Side chain choices in a minibinder for Entamoeba ribosomal protein L27-A

Our target is the putative 60S ribosomal protein L27-A from Entamoeba, or possibly one domain of it.

Its sequence is: MSKILAPGRVVIILSGRFAGKKAVVSSVNLQGTKDRKYGFVTVVGVERAPLKITRKMSAKVQQMRTSVKSFCKVINVNHVMPTKYTVSLDQFNLIKEVKINTFEAGKVYPISQKKAISSQFAEEYRKGKESWLFTKLRF

We start from this 85-residue minibinder: SPEEEEARDIALLNYFENILIGIAKDPKSDKMLVAAIKVFLQLLKDDLSPKLARIYREYVKEIVREVRKRDKRLAERLERIIANN

Folding the sequences together gives this model.
Amino acid sequence: MSKILAPGRVVIILSGRFAGKKAVVSSVNLQGTKDRKYGFVTVVGVERAPLKITRKMSAKVQQMRTSVKSFCKVINVNHVMPTKYTVSLDQFNLIKEVKINTFEAGKVYPISQKKAISSQFAEEYRKGKESWLFTKLRF
Amino acid sequence: SPEEEEARDIALLNYFENILIGIAKDPKSDKMLVAAIKVFLQLLKDDLSPKLARIYREYVKEIVREVRKRDKRLAERLERIIANN
């Protein structure tokens, strides 16, 4: 599993509700816990990708079309496929600060964190950074 | 550096091979197998040298032959996916 599966790595989800979606690794636990006896990763991903914009569009339309819906999930390491792509965690600093507990008390992805991360993703997309993270897979 | 990129590509391919083999052996994971092969083929197309991509396309075909032993329709679906890239 080595250094490939590390914070900042872009992965593709293989199973569950978010299968086919791109995400960024926030943290890795290869050894598991007593409640989760397998290797797992916490990922922050793009549920709804931003739309393309043009210079002919007004600023209001550009802002609306570039909104991003994010998700956060704890996933078995065998249910993600890592890519060669990484993101800068200095630029996507909120990804490192995601707090999802693997126990029942910490399962909730706080709405305030979700809104902040979604806004950060939209801002980075508008800057033209990390464009591969925000593109859909070509099948 | 070129050496670092090649080592990264090999590590990714080893990771993919282990995932695909594990999924292919478990019929309960067939939905995940289809997703994994689609993702893998996209990554081979976009992310690896043509030489390595050619080698690992042959690995995907071997996995499909294993699937054919237990589920001919799934294998035919996977073969169509491989042919269409």
């Amino acid at each position: 599993m080595s250094k490939i599966l590390a914070p900042g790595r872009v992965v593709i989800i293989l199973s569950g509700r978010f299968a086919g979606k791109k995400a960024v690794v926030s943290s890795v636990n290869l050894q598991g816990t007593k409640d989760r006896k397998y290797g797992f990763v916490t990922v922050v991903g793009v549920e709804r990708a931003p739309l393309k914009i043009t210079r002919k569009m007004s600023a209001k339309v550009q802002q609306m079309r570039t909104s991003v819906k994010s998700f956060c999930k704890v996933i078995n390491v065998n249910h993600v496929m890592p890519t060669k792509y990484t993101v800068s965690l200095d630029q996507f600093n909120l990804i490192k600060e995601v707090k999802i507990n693997t126990f029942e008390a910490g399962k909730v992805y706080p709405i305030s964190q979700k809104k902040a991360i979604s806004s950060q993703f939209a801002e980075e997309y508008r800057k033209g950074k990390e464009s591969w993270l925000f593109t859909k897979l070509r099948f | 550096s070129p050496e670092e990129e090649e080592a990264r590509d090999i590590a990714l391919l080893n990771y993919f091979e282990n995932i695909l083999i594990g999924i292919a052996k478990d019929p309960k994971s067939d939905k995940m197998l289809v997703a994994a092969i689609k993702v893998f083929l996209q990554l081979l197309k976009d992310d690896l040298s043509p030489k390595l991509a050619r080698i690992y396309r042959e690995y995907v075909k071997e996995i499909v032959r294993e699937v054919r032993k237990r589920d001919k329709r799934l294998a035919e679906r996977l073969e169509r996916i491989i042919a269409n890239n």

The site on the target has a hydrophobic middle, formed by I12, M81 and P82 on strands and L14 on a loop. Around it lie I4, K84, Y85, W132 and the tail ending in R138 and F139. The binder meets this surface with its first two helices. All structures and outcomes here come from computation, and none from experiment. At each step we compare a variant with the parent, the best design so far.

We begin in the first helix with R to W at position 8. The arginine rests against the target's K84, positive charge beside positive charge. The variant ranks lower. It has no reliable modelled pose, so we cannot see why removing that like-charge pair fails to help.

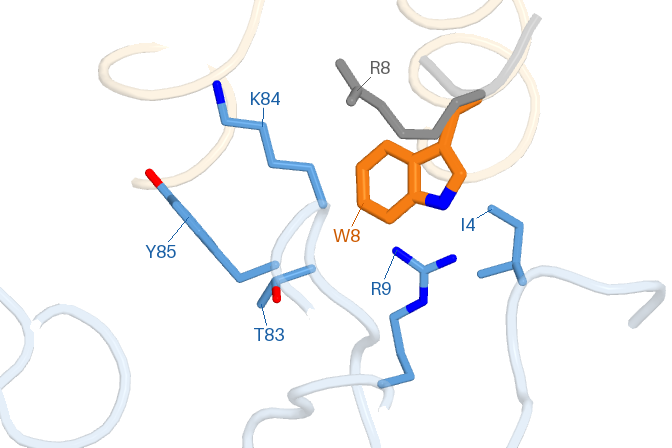
R to W at position 8, laid onto the parent's pose near target I4, R9 and K84, with the old side chain gray, the new one orange and target residues blue. Each close-up shows one of several predicted models, with close polar atoms joined by dashes; the text goes by what most predictions agree on, which may be fewer bonds.

Next come L to I at position 12 and Y to M at position 15. The leucine touches the target's I4 and P82 through K84; the tyrosine touches its M1, L5 and P82 and hydrogen bonds to the V77 backbone. Computed binding holds steady, and the parent stays. Both new residues reach target I4, with isoleucine keeping K84 and methionine keeping L5 and P82, so hydrophobic contact may matter more here than the hydrogen bond.

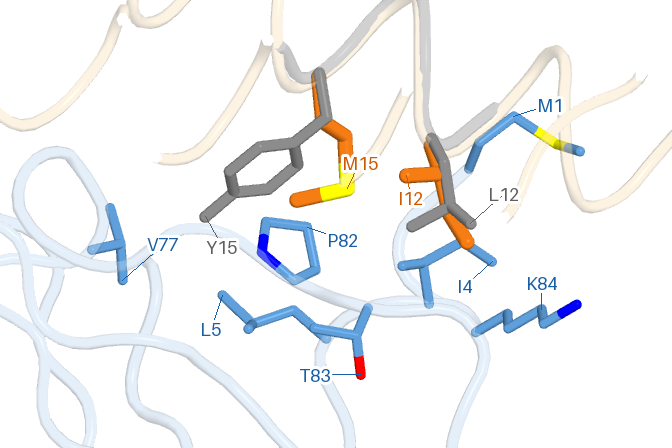
L to I at position 12 and Y to M at position 15, with target I4, L5, P82 and K84.

In the second helix we try D to Y at position 46, where the aspartate forms a salt bridge with target R138. The ranking hardly moves. Tyrosine only grazes target K84, while the binder's D47 gains a salt bridge to that lysine, perhaps offsetting the one lost.

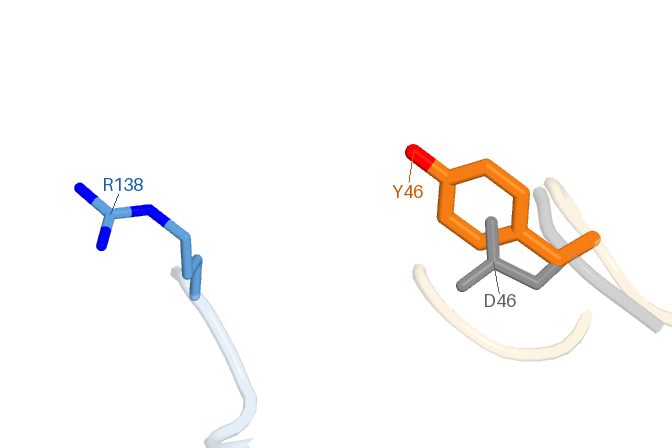
D to Y at position 46, with target R138.

Now take Y to R at position 15 together with A to R at position 36. The tyrosine lies against target M1, L5 and P82, and the alanine against L14. This is a predicted loss. No dependable pose emerges; long charged side chains plausibly suit these nonpolar patches poorly, but we cannot blame either substitution alone.

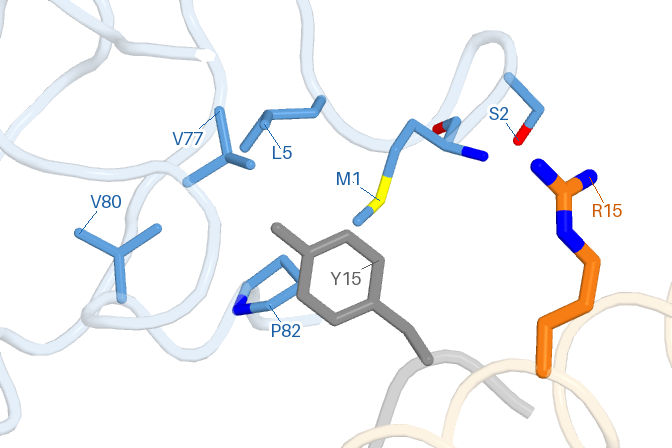
Y to R at position 15, laid onto the parent's pose near target M1, L5 and P82.

The next step is I to L at position 19, in the first helix, where isoleucine just brushes the target's L14, N78 and V80. Predicted affinity rises, and this variant becomes the parent. Leucine settles against target N78 and M81. The two side chains are the same size, so moving the branch farther from the backbone probably improves the fit.

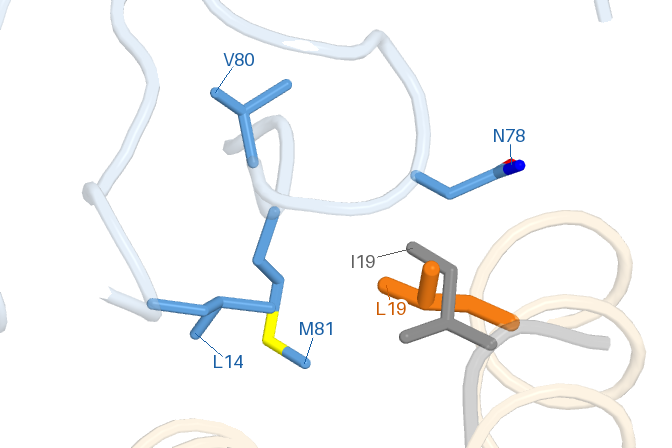
I to L at position 19, with target L14, N78, V80 and M81.

Consider V to M at position 39. This valine, on the second helix, contacts target I12, M81 and F139. Computed binding goes down sharply. Methionine keeps those partners and adds L137, but the binder's L43 loses target M81 and T83. The longer side chain may crowd the middle of the interface at its neighbour's expense.

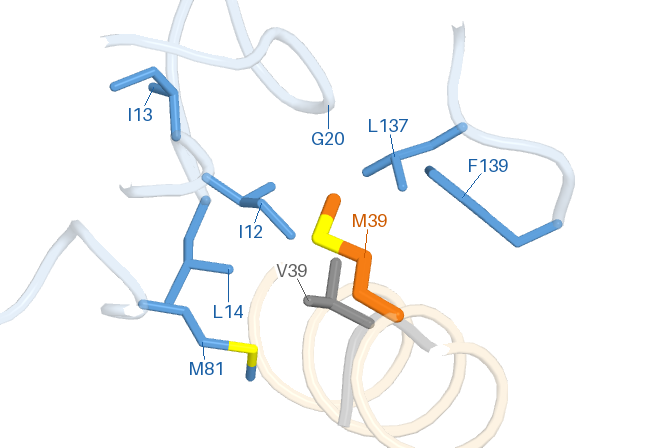
V to M at position 39, with target I12, M81, L137 and F139.

We then pair R to W at position 8 with N to Y at position 14. The arginine lies beside target K84, and the asparagine has no consistent partner. The variant ranks far lower. Tryptophan meets target I4 and R9, tyrosine finds no lasting contact, and the binder's A11 and L12 lose target I4 while its L19 loses M81. The bulky tryptophan may displace the first helix, though the tyrosine could also contribute.

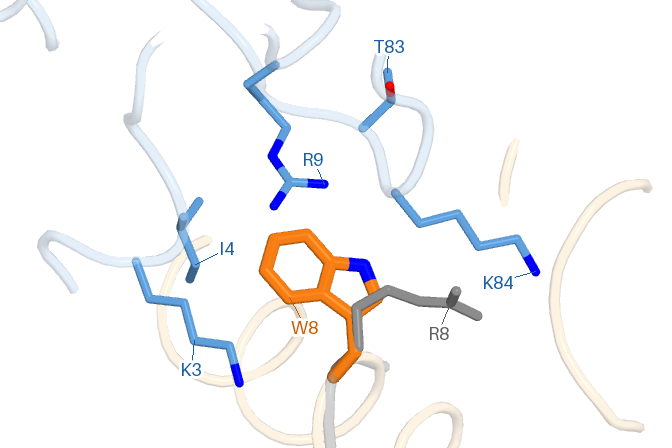
R to W at position 8, with target I4, R9 and K84.

At the end of the second helix comes D to Y at position 47. The aspartate touches target K84 and Y85 and hydrogen bonds to Y85. This variant is predicted to bind more weakly. Tyrosine spans target T83 through Y85 and bonds to the K84 backbone, but the Y85 bond disappears, as does the one between binder Y15 and target V77. Accommodating the ring seems to disturb the fit elsewhere.

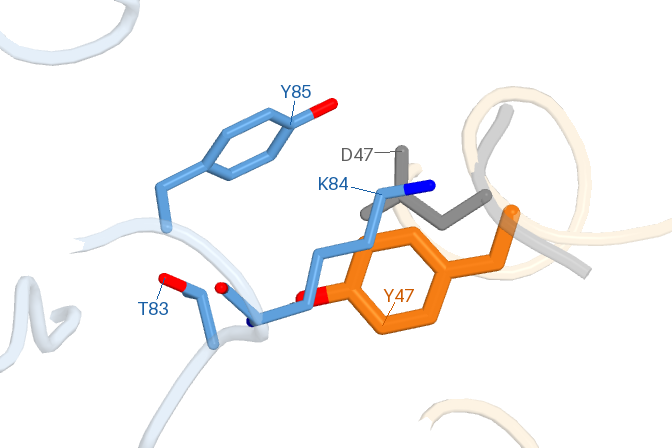
D to Y at position 47, with target T83, K84 and Y85.

Back on the first helix, L to W at position 19 replaces the leucine lying against target N78 and M81. The result is a large predicted loss. There is no trustworthy pose to inspect, but a space that takes leucine or isoleucine may be too small for tryptophan.

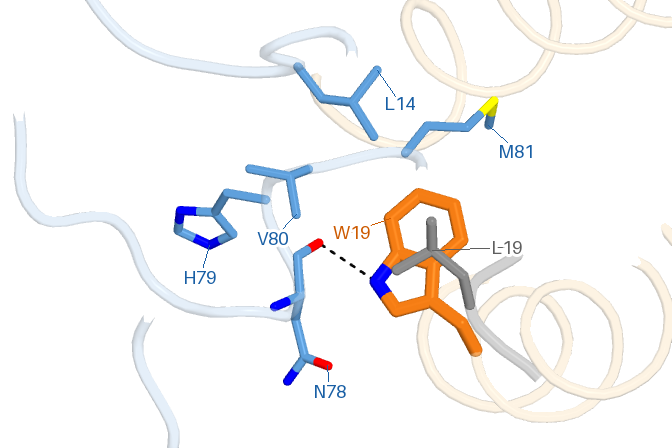
L to W at position 19, with target L14, N78 and M81.

In the loop after the second helix, we try L to F at position 48, where leucine makes no regular contact with the target. Computed binding goes up substantially, and we carry the substitution forward. Phenylalanine only skims target K84. Elsewhere, binder D9 gains a salt bridge to that lysine as R8 leaves it, and binder Y15 and L43 reach target I4 and I12, respectively. The direct contact explains little, so the gain may come from a reseating of the helices.

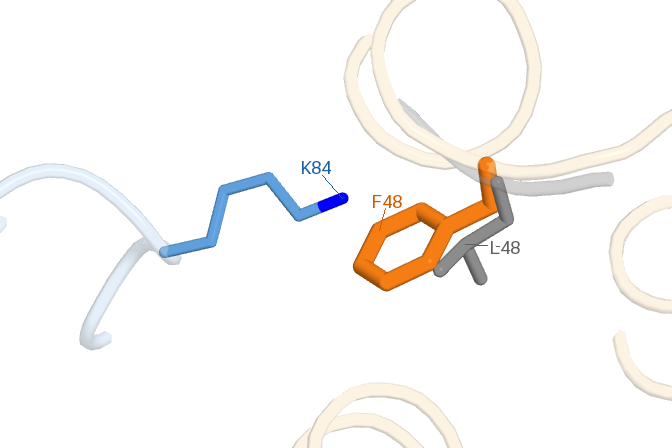
L to F at position 48, with target K84.

Our next substitution is V to I at position 39, where valine still meets target I12, M81 and F139. Predicted affinity is about the same, so valine stays. Isoleucine keeps all three partners. Unlike methionine, it branches next to the backbone as valine does, which may be the shape this spot prefers.

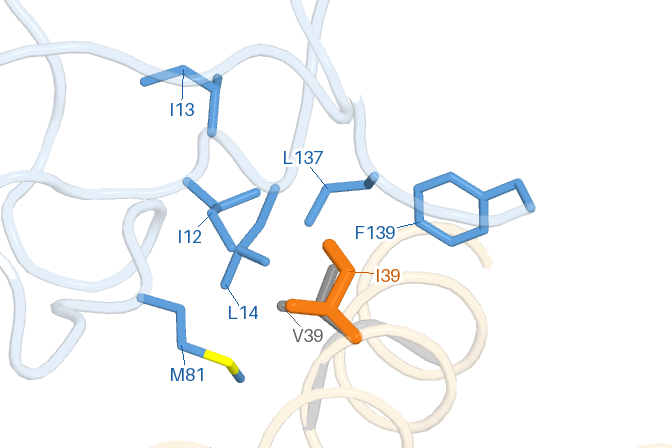
V to I at position 39, with target I12, M81 and F139.

One helical turn along is L to D at position 43. Here the leucine sits against target I12 and M81. Predicted affinity falls steeply. Aspartate scarcely reaches target T83, and the binder's Q42 loses its contact with target L137 and its hydrogen bond to the R138 backbone. A short, charged group probably gives up hydrophobic packing and is costly to shield from water.

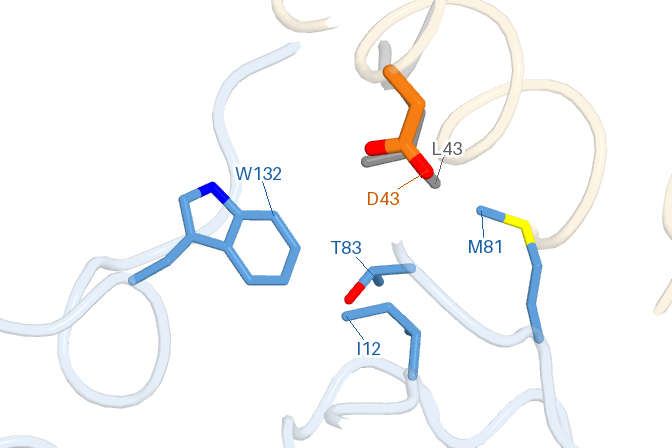
L to D at position 43, with target I12, M81, T83 and W132.

Toward the other end of that helix we make M to G at position 32, where methionine covers target L14, S15 and H79. The design ranks much lower. Glycine retains only a faint touch on L14. The missing packing is the likely cause, and glycine's flexibility may also weaken the helix.

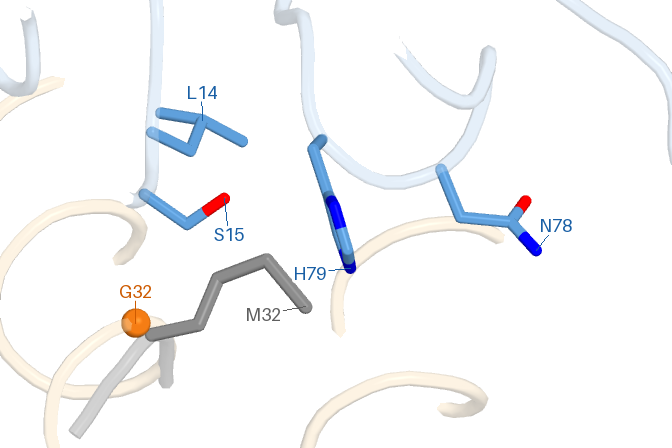
M to G at position 32, with target L14, S15 and H79.

The following step combines F to I at position 16 with A to L at position 35. Phenylalanine contacts target M81 and P82, while alanine only just reaches L14. This variant is predicted to bind more tightly and becomes the parent. Isoleucine keeps both partners, and leucine extends from the second helix to target L14, A19 and F139. Filling that hydrophobic space is a plausible explanation, though neither substitution is tested alone.

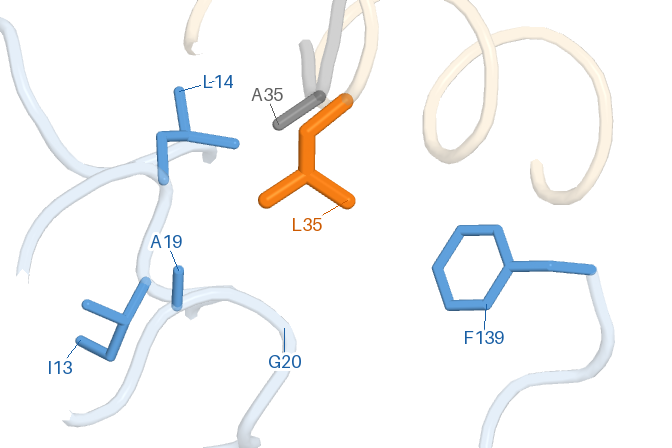
A to L at position 35, with target L14, A19 and F139.

Now we try D to E at position 47, where aspartate touches and hydrogen bonds to target K84 and Y85. Computed binding is essentially unchanged, and aspartate is retained. Glutamate keeps the hydrogen bonds and adds one to target W132, but packing on K84 is lost, as is binder K38's contact with target F139. These changes may cancel.

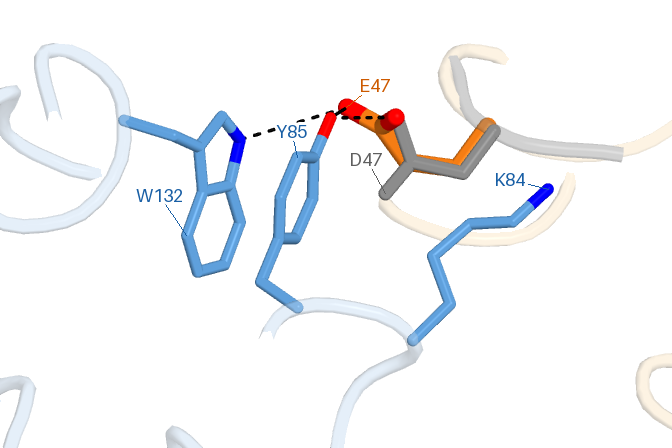
D to E at position 47, with target K84, Y85 and W132.

With A to T at position 11, we change a first-helix alanine that lightly touches target I4. The variant ranks level with the parent, which stays. Threonine's contact is just as slight, suggesting a peripheral position.

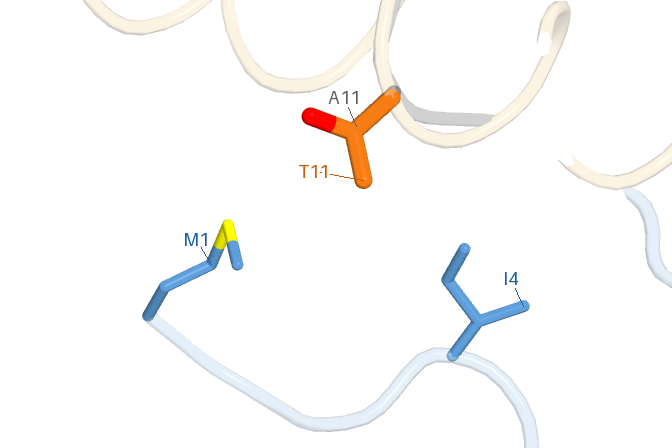
A to T at position 11, with target M1 and I4.

Then there is M to Y at position 32, where methionine now rests on target L14 and H79. We see no clear predicted gain or loss, and methionine remains. Tyrosine keeps target H79 and trades L14 for S15, apparently supplying the bulk that glycine lacks.

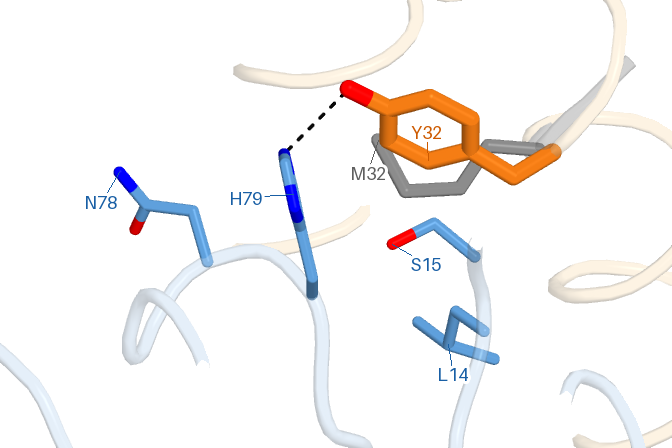
M to Y at position 32, with target L14, S15 and H79.

The best design overall carries F to I at position 16, I to L at position 19, A to L at position 35 and L to F at position 48. It ranks far higher than the start, and its interface is modelled with confidence.

Here is its sequence: SPEEEEARDIALLNYIENLLIGIAKDPKSDKMLVLAIKVFLQLLKDDFSPKLARIYREYVKEIVREVRKRDKRLAERLERIIANN

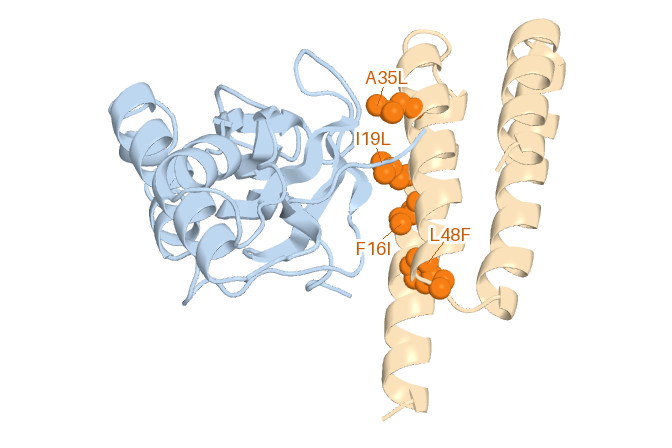
The whole final complex, with the target pale blue, the binder pale orange and the side chains that differ from the start as orange spheres.

So what does this target want from a binder? The predictions favor a closely fitted hydrophobic face over its I12, L14, M81, P82 and F139. On the binder, that means leucine at 19 and 43, valine or isoleucine at 39, a sizeable residue such as methionine or tyrosine at 32, and isoleucine at 16 paired with leucine at 35. Positions 12 and 15 extend that face with some latitude.

At the rim, they favor phenylalanine at 48 and an acidic residue at 47, near target K84 and Y85, with binder D9 pairing with that lysine and Q42 bonding to the target's R138 backbone. They argue against tryptophan at 8 or 19, methionine at 39, aspartate at 43, glycine at 32, tyrosine at 47, and arginines at 15 and 36 together.